Antibody Fv variants against UPF0235 protein Poly24_46580

Target, UPF0235 protein Poly24_46580 from Pirellulaceae: MIETTPRENQLIFAIHVSAGSRRNEVGGQHDGALRVAVTQAPEKGKANAAIIKLLAKTLGISKSQLEIISGDTHRRKTIAASQIDPHEIDQQLQTLSTKG

Starting Fv: VH: QVQLVESGGGVVRPGRSLRLSCAASGFTLSKHKMNWVRQAPGKGLEWVAYIWTTDGYAYYRDSVKGRFTISRDDSKNTLYLQMNSLRTEDTAVYYCAREEFLGVGGVQGASSFDVWGLGTTVTVSS VL: DIVMTQSPLSLSVTPGEPASISCRSSQSLLFGKGNSFLDWYLQKPGHSPQLLIYLASNRFSGVPDRFSGSGSGTEYTLKISRVEAEDVGVYYCMQNRKVPPTFGQGTKLEIK

Backbone model:
Amino acid sequence: MIETTPRENQLIFAIHVSAGSRRNEVGGQHDGALRVAVTQAPEKGKANAAIIKLLAKTLGISKSQLEIISGDTHRRKTIAASQIDPHEIDQQLQTLSTKG
Amino acid sequence: QVQLVESGGGVVRPGRSLRLSCAASGFTLSKHKMNWVRQAPGKGLEWVAYIWTTDGYAYYRDSVKGRFTISRDDSKNTLYLQMNSLRTEDTAVYYCAREEFLGVGGVQGASSFDVWGLGTTVTVSS
Amino acid sequence: DIVMTQSPLSLSVTPGEPASISCRSSQSLLFGKGNSFLDWYLQKPGHSPQLLIYLASNRFSGVPDRFSGSGSGTEYTLKISRVEAEDVGVYYCMQNRKVPPTFGQGTKLEIK
């Protein structure tokens, strides 16, 4: 299960990132964090931008609704999804966590 | 065996308070979203509130917001509904319900109310 | 709030005959890759509700296979292929896509 923290019109959750992967993927969990793989190298800012783009596409929301709020340079990052229904996004995150 | 048992219902006058309890057994309450759902006499089901898993963040239906507080005590594995400023329209049987994530084939899933308590009756009358 | 509308509000059925209950939502219950966030519950007389169907079409554990759910988007149906005496009660659809979760008005099923 993905650990999630709701706020008014917002959901906060953790991701576990693999940069420089063979392909972009979202699915599975690691220690309460959603697994995210991107092909971009872990170079300054490039992986983070790719993560936001991939998550936005996967969750069906705009990139402007997603922000890395901690762990900019760490594999475990904290994401805020804003201007969303927390229940709706939580259900989608839990579905993705079972992807195997 | 998974079970939910409500208590704390009663007859009170408008403006008074009651606290409902929902004792959980067979699972860890804090690992699930927990809900209160009510049913007025002869009426359908109406969702009241839920409490989130890890940090206990709560959501309420508009008509009870500011009057009702959902909470839990993890050491007692018990859910609560504090009901203040009760009104006659709050008269109902109150159920607690466990939300369980039900997945299909690893690509689909949703949360459903898979376990319900027995209900406790609240009557608000002059 | 998403408004859930059930039809009919009551049914009287001869044992062994089929029954069908419709549920319509004021907004689509689809999210993600075709997930339909629609549940069916049965409340037998004198009892608390019980889950029958989740994700529009999946039978919950222990639910007999004479119960089936179908539908997508805004239109959903619960069917009972052969009604039995134990199926008496009130059937509710519920959406759990968006807060607040909302129920239909209920459909009372009785035996003739």

Binder residues carry HC (heavy chain) or LC (light chain) and are numbered sequentially along each chain; unlabelled residues are the target's. The site comprises Asp85, a helical stretch from Pro86 to Thr98, and an N-terminal patch around Pro6. All structures and binding outcomes here are computer predictions, not measurements. Each round is compared with the parent, the best design so far.

1. Q: Could LC p.Gly32Ser/p.Arg97Lys cost the binder some grip? A: No, the predicted grip tightens, and this becomes the parent. LC Lys97 keeps arginine's packing and salt bridge with Glu88, while LC Ser32 gives up glycine's faint touch on Gln92. Elsewhere, HC Lys33 gains packing on His87, and hydrogen bonds appear from HC Glu99 to His87 and HC Gln108 to Thr95. The benefit may be indirect, and neither substitution can claim it alone.

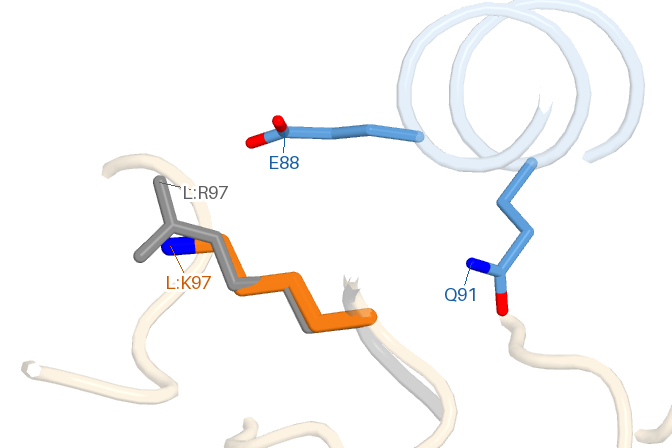
LC p.Arg97Lys beside Glu88 and Gln91, with the old side chain gray, the new orange and target residues blue. These views use one predicted model apiece and draw its polar contacts as dashes; a bond that most other predictions lack is treated as absent in the text.

2. Q: If the parent acquires HC p.Trp52Asp/p.Tyr59Asn, which way does binding move? A: Sharply downward, most likely. HC Trp52 hydrogen-bonds to Thr4 and lies against Pro6, Leu11, Pro86, His87 and Asp90, whereas HC Tyr59 only grazes the target. The variant cannot be placed reliably, but aspartate plausibly sacrifices that broad packing and repels Asp90.

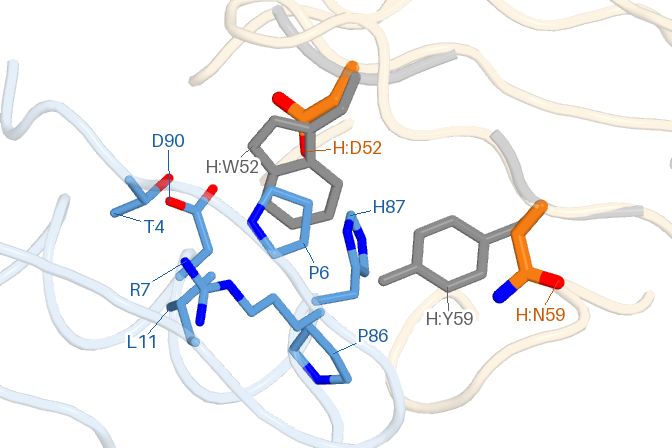
HC p.Trp52Asp/p.Tyr59Asn laid onto the parent's pose, near Pro6, Pro86 and Asp90.

3. Q: Is HC p.Gln108Trp/LC p.Asn96Thr likely to hurt the interaction? A: Yes, it likely hurts badly. In the parent, HC Gln108 hydrogen-bonds to Thr95, and LC Asn96 bonds to His87 and Gln91. No dependable pose emerges. A bulky indole may crowd the helix, or the branched threonine may miss His87.

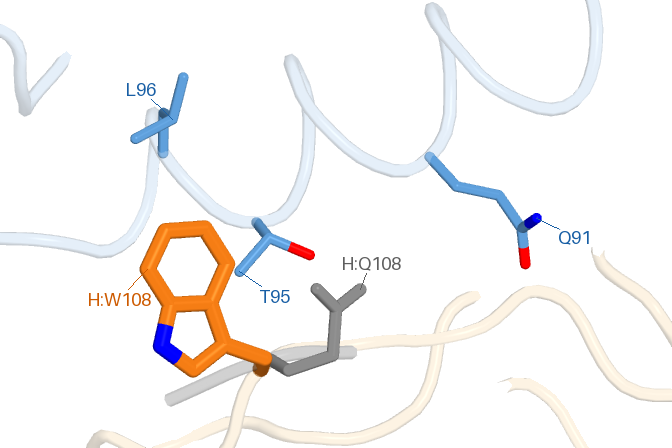
HC p.Gln108Trp with Gln91, Thr95 and Leu96.

4. Q: Does HC p.Gly106Tyr/LC p.Lys97His cost us anything? A: Yes, much predicted binding is lost. HC Gly106 skims Thr98 and Lys99, and LC Lys97 pairs with Glu88. The new contacts are uncertain, but a mostly neutral histidine would weaken that pairing, and tyrosine may distort the glycine-rich loop.

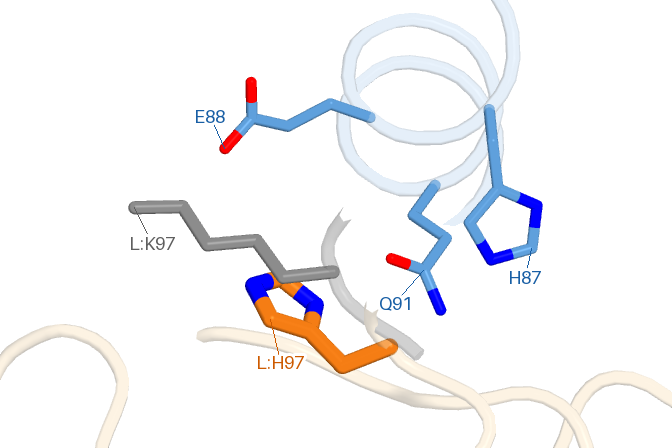
LC p.Lys97His with His87, Glu88 and Gln91.

5. Q: Is the HC p.Trp52Ile variant predicted to bind more weakly than the parent, or more strongly? A: Far more weakly, most likely. This substitution alone leaves no trustworthy pose. Isoleucine is hydrophobic too, so the position seems to need more, probably the broad, flat ring that spans Pro6 and the helix.

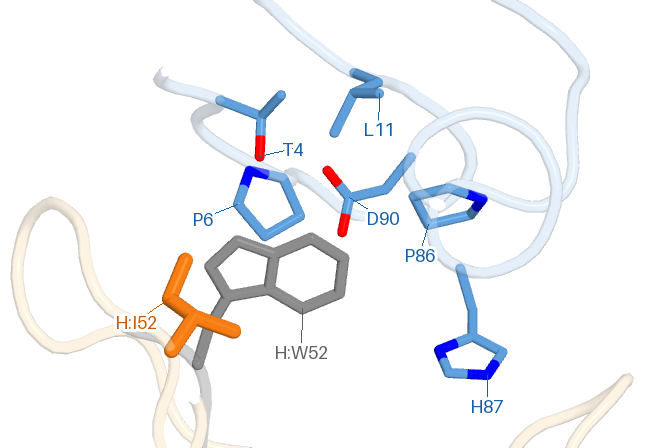
HC p.Trp52Ile with Thr4, Pro6, Leu11, Pro86, His87 and Asp90.

6. Q: How would you describe the impact of HC p.Gly109Glu/p.Ser111His? A: Strongly negative, most likely. HC Gly109 and HC Ser111 use their backbones to hydrogen-bond to Thr95 and Gln91, respectively. Larger side chains could hold the loop off the helix, though the variant's placement is unresolved.

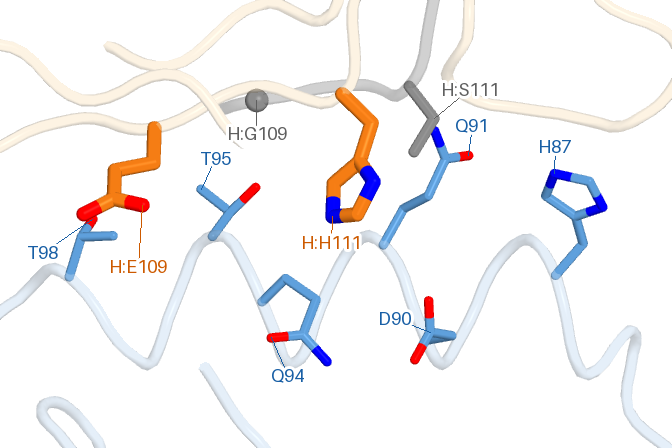
HC p.Gly109Glu/p.Ser111His with Gln91, Gln94 and Thr95.

7. Q: Could HC p.Tyr57Ser/LC p.Lys97Gln loosen the grip? A: Yes, the modelled grip loosens. HC Tyr57 rests on Pro6 and Arg7, which serine is probably too small to cover, and neutral glutamine cannot keep the Glu88 salt bridge. No reliable pose is available, and either loss could be responsible.

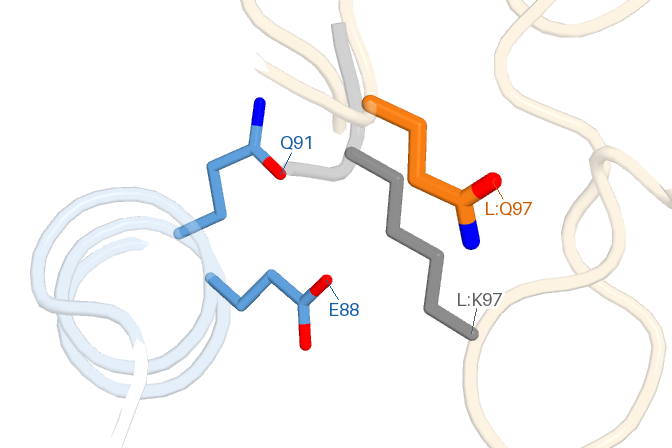
LC p.Lys97Gln with Glu88 and Gln91.

8. Q: With HC p.Phe101Leu/LC p.Phe37Arg, where would binding go? A: Steeply downward, most likely. HC Phe101 contacts Met1, Gln94 and Thr95, while LC Phe37 leans on Gln91. Both rings disappear, and arginine may bring charge into a closely packed spot. The variant has no convincing pose to show which matters.

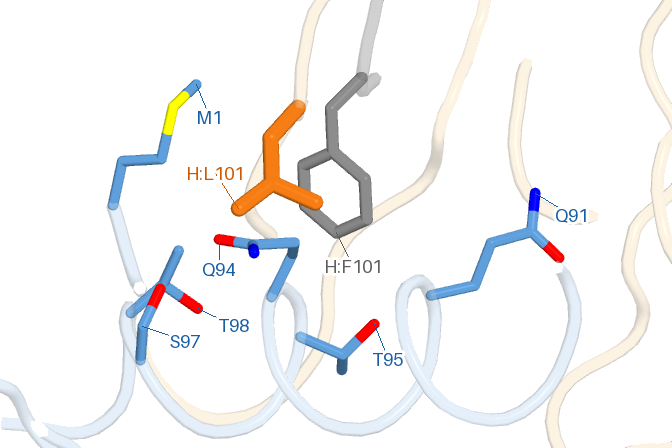
HC p.Phe101Leu with Met1, Gln94 and Thr95.

9. Q: Should we expect HC p.Phe101Ser/p.Gly109Asn to hurt? A: Yes, it likely does serious harm. The new geometry is unclear. Serine presumably forfeits the ring's packing, while asparagine may restrict the backbone that reaches Thr95. Both replacements of HC Gly109 fare poorly, although neither is tested alone.

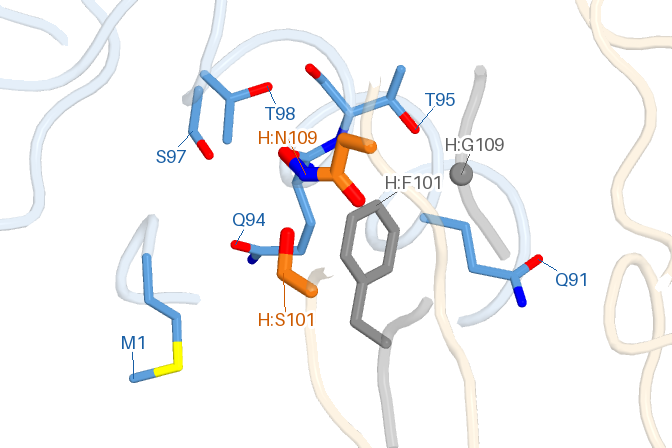
HC p.Phe101Ser/p.Gly109Asn with Met1, Gln94, Thr95 and Thr98.

10. Q: Is there a price for HC p.Phe101Arg/LC p.Lys97Arg? A: Yes, a large loss of computed binding, with no settled pose. LC Arg97 pairs with Glu88 in the starting design, so suspicion falls mainly on HC Arg101, which puts a flexible, charged group where a nonpolar ring meets the helix.

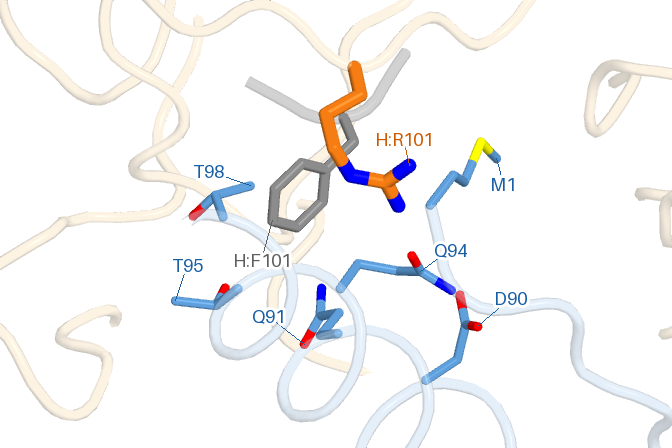
HC p.Phe101Arg with Met1, Asp90, Gln94 and Thr95.

11. Q: Is the variant with HC p.Phe101Leu alone predicted to bind more weakly or more strongly? A: Probably neither; it is roughly equal, and the parent stays. Leucine keeps Gln94 and exchanges Met1 and Thr95 for Thr98. The contacts gained in round 1 vanish, but HC Tyr50 hydrogen-bonds to His87, and HC Tyr59 to Asp85 and the His87 backbone. A sizeable hydrophobic side chain seems sufficient, which implicates LC p.Phe37Arg, alone or in combination, in round 8.

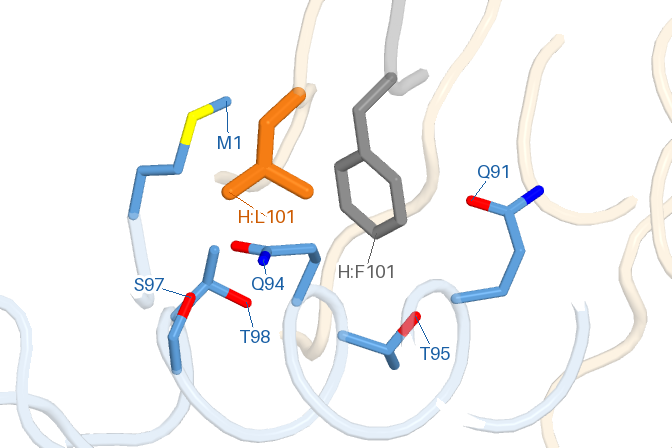
HC p.Phe101Leu with Met1, Gln94, Thr95 and Thr98.

12. Q: What impact does HC p.Lys33Asp/p.Tyr50Phe have? A: A very negative one, most likely. HC Lys33 forms a salt bridge with Asp90 and touches His87, which HC Tyr50 merely brushes. The variant cannot be positioned with confidence, but charge reversal opposite Asp90 seems a likelier cause than the missing hydroxyl.

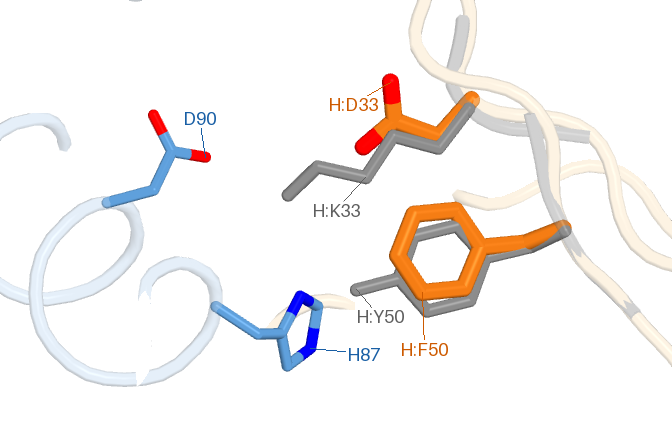
HC p.Lys33Asp/p.Tyr50Phe laid onto the parent's pose, near His87 and Asp90.

13. Q: Could LC p.Val99Ser/p.Pro101Leu cost some grip? A: No, the predicted grip tightens greatly, and both substitutions carry forward. LC Ser99 keeps valine's backbone hydrogen bond to Asp85 and adds one through its hydroxyl. It drops valine's contact with His87, but LC Leu101 now packs there, where proline makes no lasting contact. The pair seems to divide the polar and nonpolar work. Elsewhere, HC Tyr57 reaches Pro86, HC Phe101 reaches Thr98 and HC Ser111 adds a bond to Gln91, while HC Trp52 loses its Thr4 bonds and HC Lys33 leaves His87.

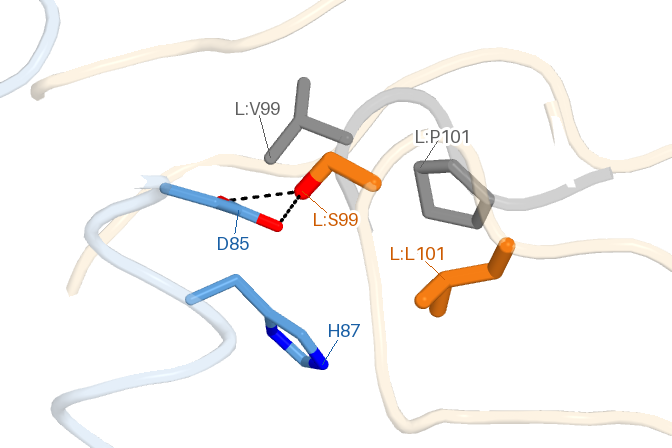
LC p.Val99Ser/p.Pro101Leu with Asp85 and His87.

14. Q: If this parent acquires HC p.Tyr50Thr/LC p.Phe31Tyr, which way does binding move? A: Downward, most likely. HC Tyr50 now sits against His87, a contact the shorter threonine loses. LC Tyr31 keeps phenylalanine's contact with Gln92 but leaves Thr95 and Leu96, perhaps because its hydroxyl suits that patch poorly. New contacts from HC Thr54 to Thr5 and HC Tyr59 to His87 apparently fail to compensate.

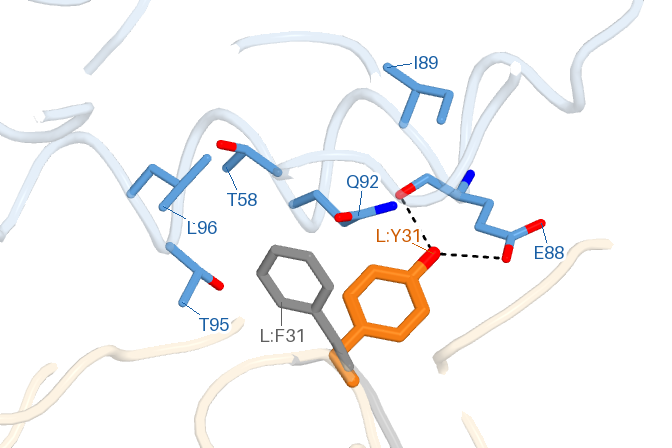
LC p.Phe31Tyr with Gln92, Thr95 and Leu96.

15. Q: Is LC p.Lys97Arg likely to hurt? A: No, the interaction probably stays the same, and the parent is kept. Arginine makes a salt bridge with Glu88, which this parent's lysine only packs against. LC Asn35 gains contact with Thr95, and HC Ser111 loses its added bond. Either positive residue appears to serve.

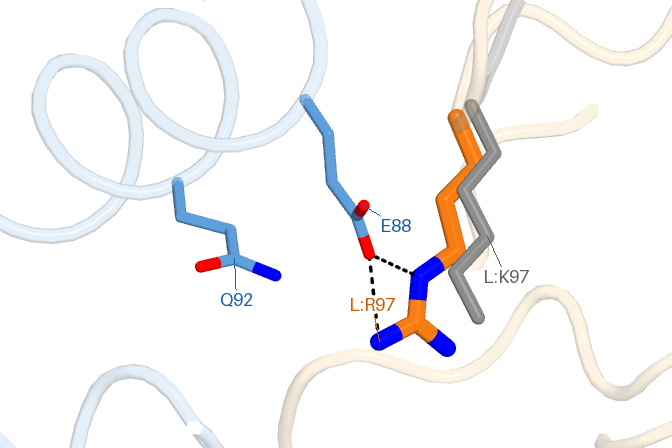
LC p.Lys97Arg with Glu88 and Gln92.

16. Q: Does HC p.Gly103Lys cost us anything? A: No, it gains predicted binding and is retained. Glycine has no stable contact, whereas lysine lies against Thr98. No salt bridge appears, so the gain plausibly comes from packing by its long side chain, despite the loss of the side-chain bond from HC Ser111 to Gln91.

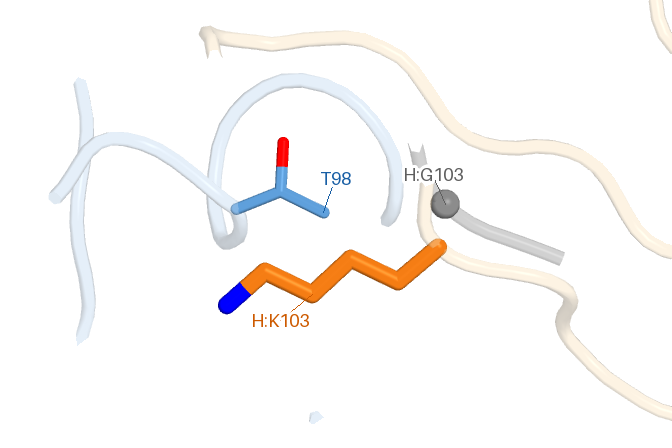
HC p.Gly103Lys with Thr98.

The best design combines HC p.Gly103Lys with LC p.Gly32Ser/p.Arg97Lys/p.Val99Ser/p.Pro101Leu. Its interface is confidently modelled, and it is predicted to bind far better than the start.

Final Fv: VH: QVQLVESGGGVVRPGRSLRLSCAASGFTLSKHKMNWVRQAPGKGLEWVAYIWTTDGYAYYRDSVKGRFTISRDDSKNTLYLQMNSLRTEDTAVYYCAREEFLKVGGVQGASSFDVWGLGTTVTVSS VL: DIVMTQSPLSLSVTPGEPASISCRSSQSLLFSKGNSFLDWYLQKPGHSPQLLIYLASNRFSGVPDRFSGSGSGTEYTLKISRVEAEDVGVYYCMQNKKSPLTFGQGTKLEIK

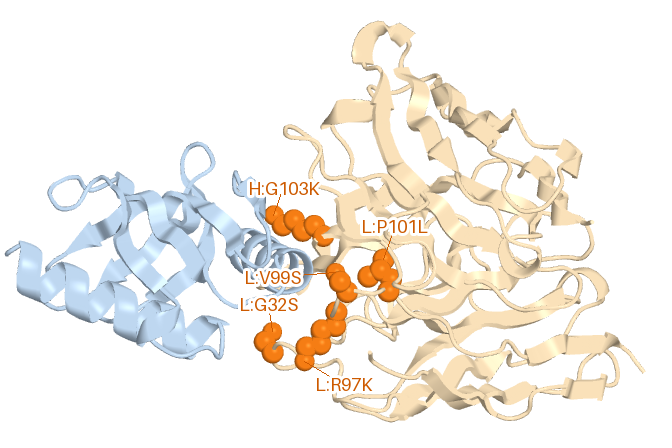
The final complex, with the target pale blue, the binder pale orange and side chains that differ from the start as orange spheres.

The predictions favor a binder that covers both the Pro6 patch and the helix. HC Trp52, which bridges them, has the clearest individual support. HC position 101 accepts phenylalanine or leucine, and HC Lys103 extends the packing on Thr98. Paired substitutions suggest keeping the rings of HC Tyr50, HC Tyr57, LC Phe31 and LC Phe37, and combining a hydrogen-bond donor for Asp85 (LC Ser99) with a hydrophobic partner for His87 (LC Leu101).

They also favor positive charge at HC position 33 and LC position 97, facing Asp90 and Glu88, along with polar LC Asn96 and HC Gln108 and small HC Gly109 and HC Ser111 along the helix. They disfavor shrinking HC Trp52 and, less certainly, an acid opposite Asp90, arginine in place of the contacting phenylalanines, or bulk where the binder's backbone meets the helix.